Side-chain changes in an antibody Fv against a PTS EIIB domain

The starting design was an antibody Fv, placed with both its heavy and light chains against the helices and loops of a PTS EIIB type-2 domain-containing protein from Chloroflexota. All complexes described here were modeled, and all outcomes were predictions, not measurements.

Target sequence: MAKQIAGADVKKIVIACEAGMGSSLMVTNKLKKKVKAANLDVEVSHTSARAIPEDAQVVVVHKGLAKMALEKAPWAVIIPFDNFMNIPVFDKIIAAIQKNGIIKGIG

Starting design: VH: QVQLQQWGAGLLKPSETLSLTCAVYGGSVSDSPWSWIRQPPGKGLEWIGEIVNPDNIKYNPSLKSRVTMSVDTSKNQFSLKVSSVTAADTAVYFCARVSIDDEGFDVWGKGTTVTVSS VL: QSVLTQPPSASGTPGQRVSISCSGSSSNIGDYMVWWYQQLPGTAPKLLIFYNYWRPSGVPDRFSGSKSGTSASLAISGLRSEDEADYYCAAHDESLNARVFGTGTKVTVL

Numbering runs sequentially along each chain, not by an antibody scheme. Heavy Pro33, Val52 and Asn56 covered a helical patch formed by target Gly22, Leu25 and Met26. In CDR-H3, heavy Ile100 and Asp101 reached target Phe84, while heavy Glu103 hydrogen-bonded to the backbone of target Glu18. The light chain met target Glu18, Ala19, Arg50 and the stretch from His62 to Leu65.

The first step was light E94D, shortening a CDR-L3 glutamate that had no persistent contact with the target. Predicted binding was essentially unchanged. Aspartate found no lasting partner either, and the starting sequence remained the working design.

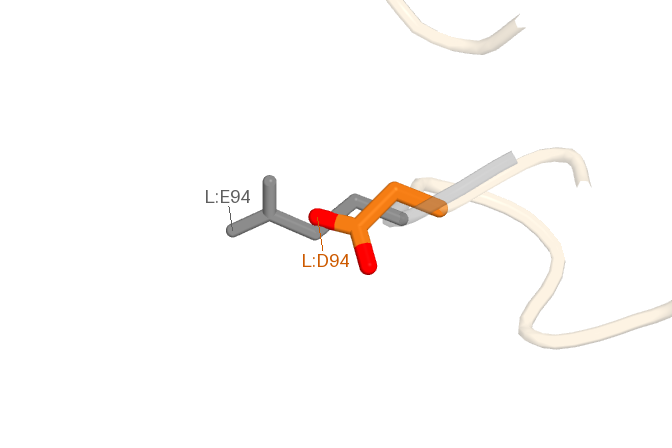
Light E94D, with the old side chain gray and the new one orange; target residues, blue in close-ups, are too distant to appear here. Only one of the repeated predictions is pictured each time, with dashes for its possible hydrogen bonds; the text follows the consensus of the predictions, so the two can differ.

Heavy I100V trimmed a CDR-H3 side chain resting against target Ser23, Met26 and Phe84. The variant ranked about level and was set aside. Valine reached the same residues, suggesting that isoleucine's extra carbon added little.

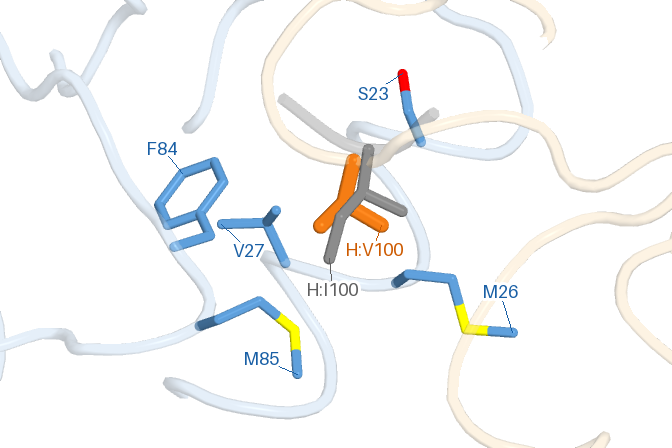
Heavy I100V beside target Ser23, Met26 and Phe84.

The next step combined heavy I100V/light Y32A, repeating that trim and removing a CDR-L1 ring that lay against target Glu18 and Arg50. The pair ranked higher and became the working design. Alanine only grazed those residues, heavy Val100 gained a backbone hydrogen bond to target Ser23, and light Asp31 formed a salt bridge with target Lys72, although CDR-H3 lost other hydrogen bonds. Since valine alone had been neutral, removing the ring probably mattered, by itself or with the trim, perhaps by letting the loops resettle.

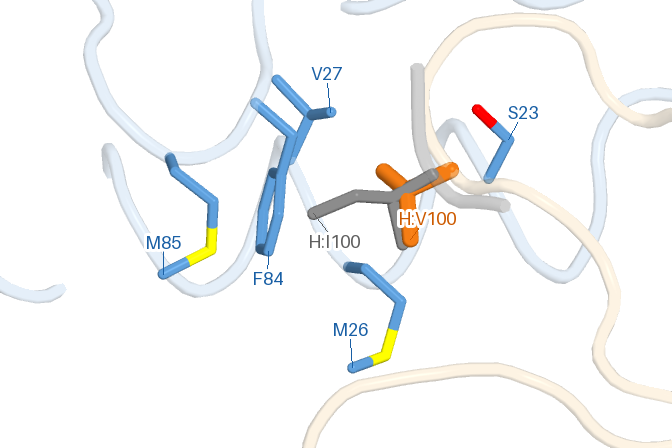
Heavy I100V, part of the paired change, with target Ser23, Met26 and Phe84.

In CDR-H2, heavy N56H replaced an asparagine touching target Leu25. The predicted effect was positive, and histidine was carried forward. It touched the same leucine, and its flat ring may have covered that nonpolar side chain better than the small amide had.

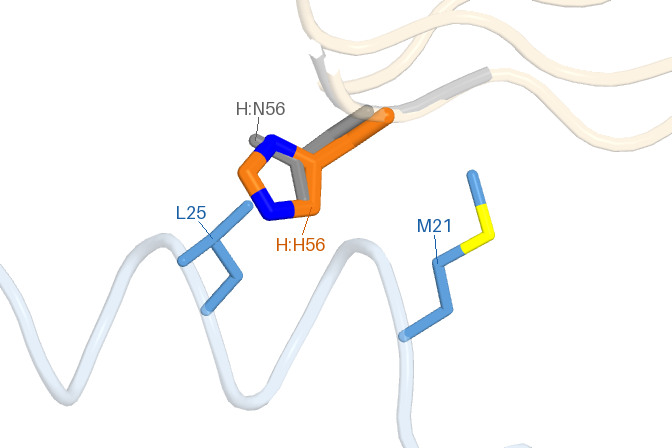
Heavy N56H near target Met21 and Leu25.

Light M33K altered a CDR-L1 methionine that contacted target Glu18, Leu65 and Met68, with a backbone hydrogen bond to the glutamate. Predicted binding was greatly reduced, so methionine stayed. Lysine preserved these contacts, but burying its charge beside nonpolar side chains probably cost more than the nearby acid could repay.

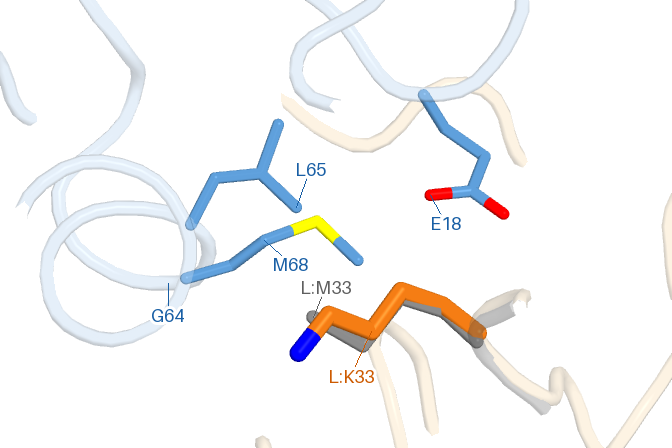
Light M33K among target Glu18, Leu65 and Met68.

Heavy S30T added a methyl group to a CDR-H1 serine that just brushed target Met26. The ranking hardly moved, and serine was retained. Threonine remained equally peripheral, which probably explained the indifference.

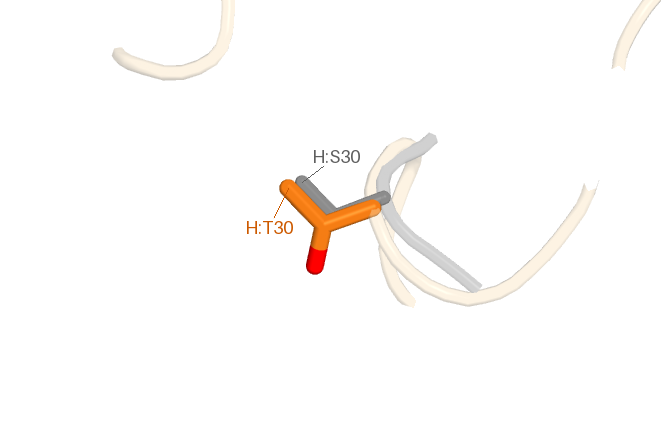
Heavy S30T, with no target residue near enough to draw.

Heavy E103H exchanged the CDR-H3 glutamate that nestled against target Cys17, Glu18 and Ser23 and hydrogen-bonded to the backbone of target Glu18 and Ala19. This was predicted to destabilize the complex severely and was dropped. Histidine bonded to target Ser23 and touched Met21, but lost the backbone bonds. A carboxylate is a good acceptor for backbone NH groups, and that role apparently outweighed any repulsion from target Glu18.

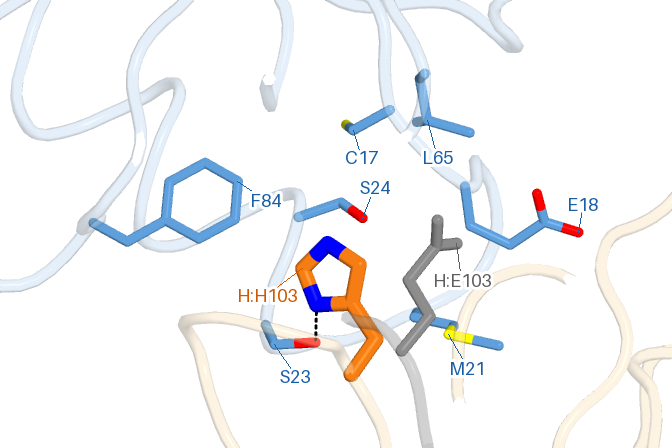
Heavy E103H with target Cys17, Glu18, Met21 and Ser23.

Heavy V100L/light W54Y changed both the valine facing target Ser23, Met26 and Phe84 and a CDR-L2 tryptophan lying over target Lys63 and Gly64. The variant ranked lower and was not kept. Leucine held the same neighbors without the backbone bond to target Ser23, while tyrosine reached only target Gly64. Either the altered branching or the smaller ring could have been responsible.

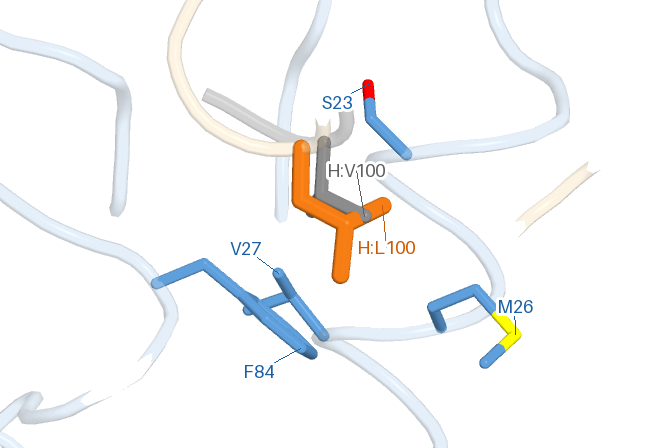
Heavy V100L against target Ser23, Met26, Val27 and Phe84.

Heavy V52K put lysine in place of a CDR-H2 valine adjoining target Leu25. By the model, this variant was far less likely to bind, and valine stayed. No reliable placement emerged, so new contacts could not be read, but a long, charged side chain plausibly suited this nonpolar patch poorly.

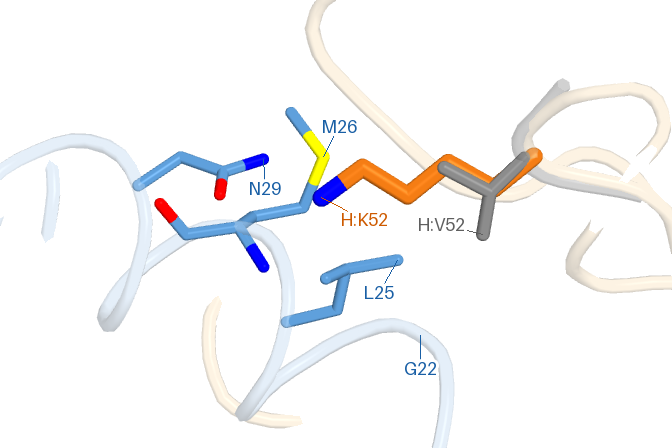
Heavy V52K laid onto the earlier design's pose, near target Gly22, Leu25 and Met26.

Heavy S99N replaced a CDR-H3 serine in marginal contact with target Ser23. Predicted binding improved, and asparagine joined the working design. It made no consistent contact with the target, so the contacts did not explain the gain.

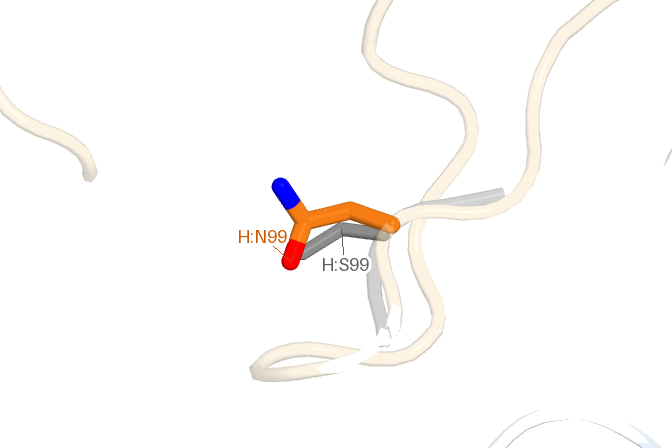
Heavy S99N, with no target residue within drawing distance.

Heavy K58T shortened a CDR-H2 lysine that ran alongside target Met21. The predicted effect was strongly negative, and lysine was retained. Threonine still touched that methionine, but heavy Glu50 no longer did, and heavy Val100 lost its backbone bond to target Ser23. The long lysine may have helped position the surrounding interface.

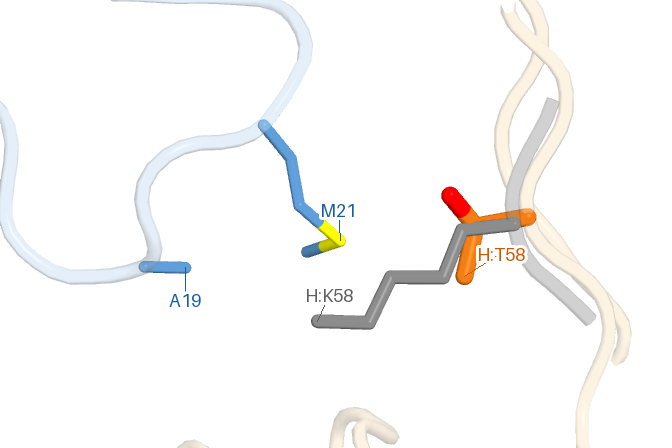
Heavy K58T beside target Ala19 and Met21.

Heavy V100W/E103F introduced aromatic rings in CDR-H3, where valine had met target Ser23, Met26 and Phe84 and glutamate had held the backbone of target Glu18 and Ala19. The pair ranked far lower and was discarded. The complex could not be modeled with confidence. Crowding and lost hydrogen bonds were both plausible causes, which this step could not separate.

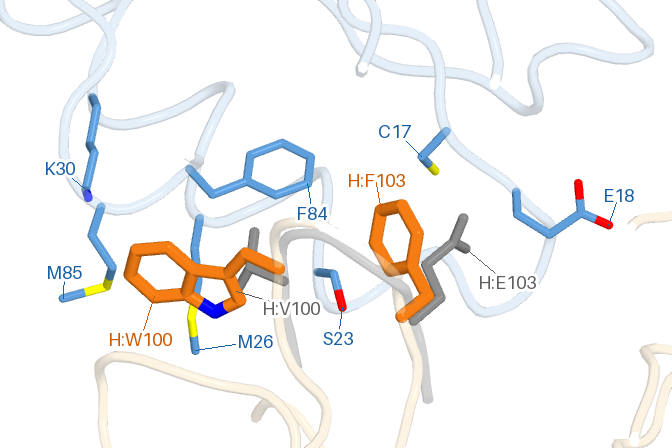
Heavy V100W/E103F with target Cys17, Glu18, Ser23, Met26 and Phe84.

Light Y51A removed a CDR-L2 ring that covered target Gly64 and Leu65. Predicted binding fell sharply, so tyrosine stayed. The variant's position on the target was uncertain. Glycine leaves backbone exposed for a ring to lie on, and alanine was probably too small to reach it.

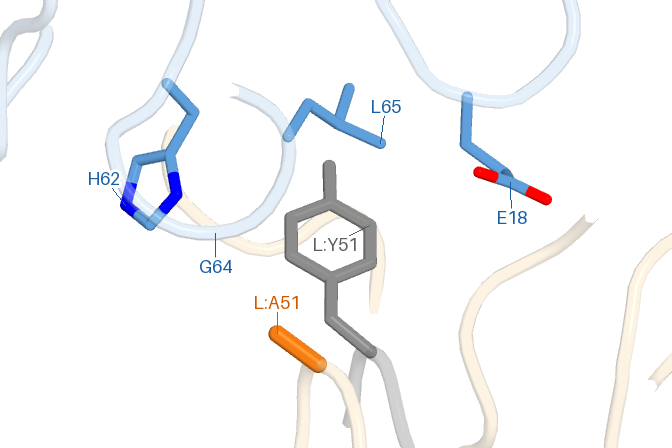
Light Y51A near target Glu18, His62, Gly64 and Leu65.

Light D31R/F50R replaced the CDR-L1 aspartate that touched target Arg50 and paired with target Lys72, along with a framework phenylalanine skimming target His62. Together they were predicted to destabilize the complex greatly, and neither was adopted. The salt bridge vanished. Light Arg31 made a backbone hydrogen bond to target Arg50 but brought like charges together, as did light Arg50 near target Lys63. Repulsion was a likely cause, though each change's share was unknown.

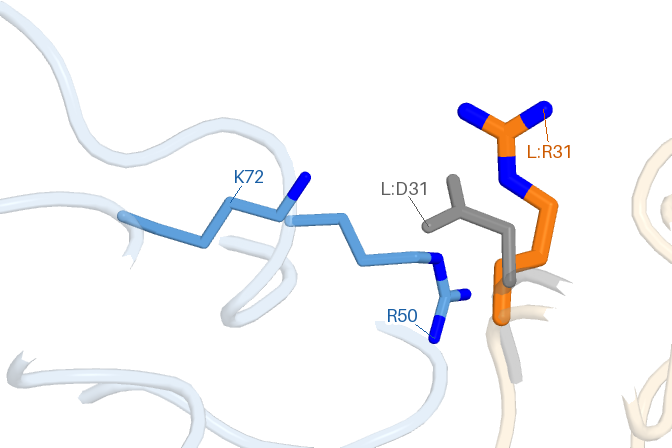
Light D31R with target Arg50 and Lys72.

Heavy V100I/light W54Y revisited the valine against target Ser23, Met26 and Phe84 and the tryptophan over target Lys63 and Gly64. The predicted effect was roughly neutral, leaving the working design as it was. Tyrosine again lost target Lys63, but isoleucine kept the backbone bond to target Ser23. This pointed to leucine as the liability in heavy V100L/light W54Y, although heavy S99N had been added in between.

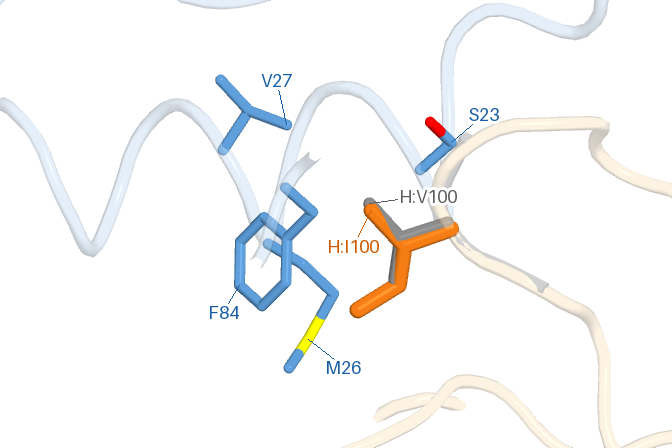
Heavy V100I beside target Ser23, Met26, Val27 and Phe84.

Light Y51F took the hydroxyl off the tyrosine covering target Gly64 and Leu65. The model rated this variant less likely to bind, and it was set aside. Phenylalanine kept those contacts and also touched target Glu18. The hydroxyl therefore seemed to matter, though the contacts did not show why.

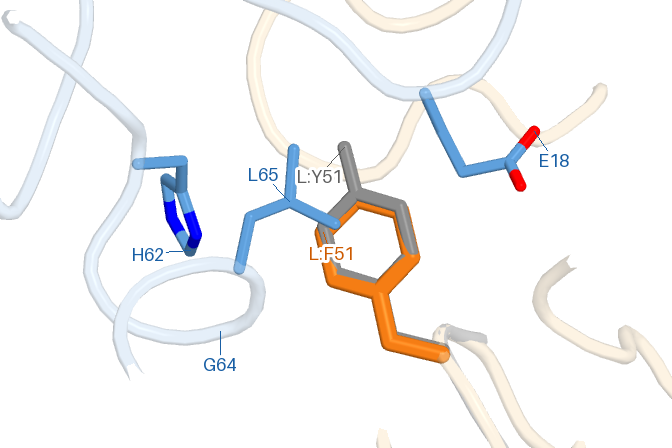
Light Y51F with target Glu18, His62, Gly64 and Leu65.

Heavy E103I substituted a branched hydrocarbon for the glutamate bonded to the backbone of target Glu18 and Ala19. It ranked far below the working design. Isoleucine touched only target His62, and heavy Val100 came away from target Ser23 and Met26. As with histidine, losing the carboxylate's backbone bonds probably unseated the loop.

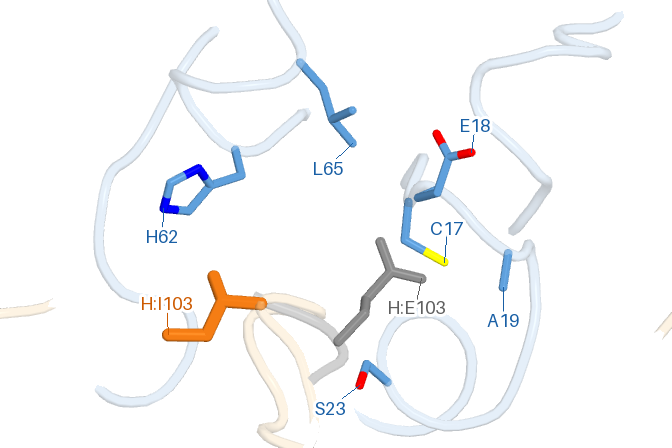
Heavy E103I among target Cys17, Glu18, Ala19 and His62.

The best design overall carried heavy N56H/S99N/I100V and light Y32A. It ranked far higher than the start, and its interface was predicted with confidence, including a salt bridge from the initially unengaged light Glu94 to target Arg50.

Final design: VH: QVQLQQWGAGLLKPSETLSLTCAVYGGSVSDSPWSWIRQPPGKGLEWIGEIVNPDHIKYNPSLKSRVTMSVDTSKNQFSLKVSSVTAADTAVYFCARVNVDDEGFDVWGKGTTVTVSS VL: QSVLTQPPSASGTPGQRVSISCSGSSSNIGDAMVWWYQQLPGTAPKLLIFYNYWRPSGVPDRFSGSKSGTSASLAISGLRSEDEADYYCAAHDESLNARVFGTGTKVTVL

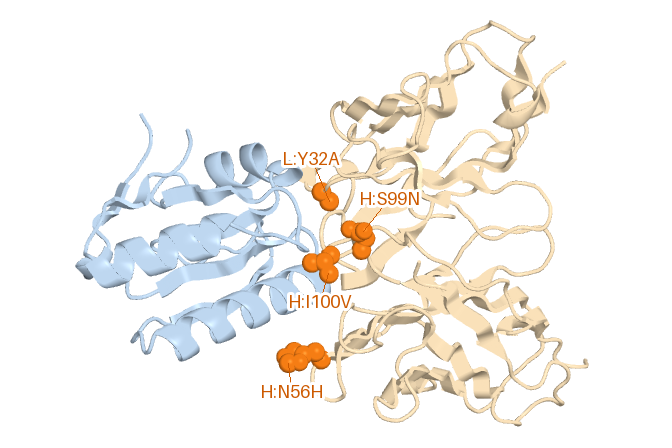
The whole final complex, with the target pale blue, the binder pale orange and side chains that differ from the start as orange spheres.

Against this target, the predictions favored glutamate at heavy 103 to hold the backbone of target Glu18 and Ala19, and a beta-branched valine or isoleucine at heavy 100 against target Met26 and Phe84. Around target Met21 and Leu25, they favored nonpolar heavy Val52, the ring of heavy His56 and the long heavy Lys58. Heavy Asn99 helped without an evident contact. On the light chain, they preferred uncharged Met33 and Tyr51 with both ring and hydroxyl; paired changes also suggested a small residue at light 32 and an acid at light 31, facing target Lys72. The choices to avoid were lysine against the nonpolar patches, arginines together near the target's basic residues, and paired bulky rings at heavy 100 and 103.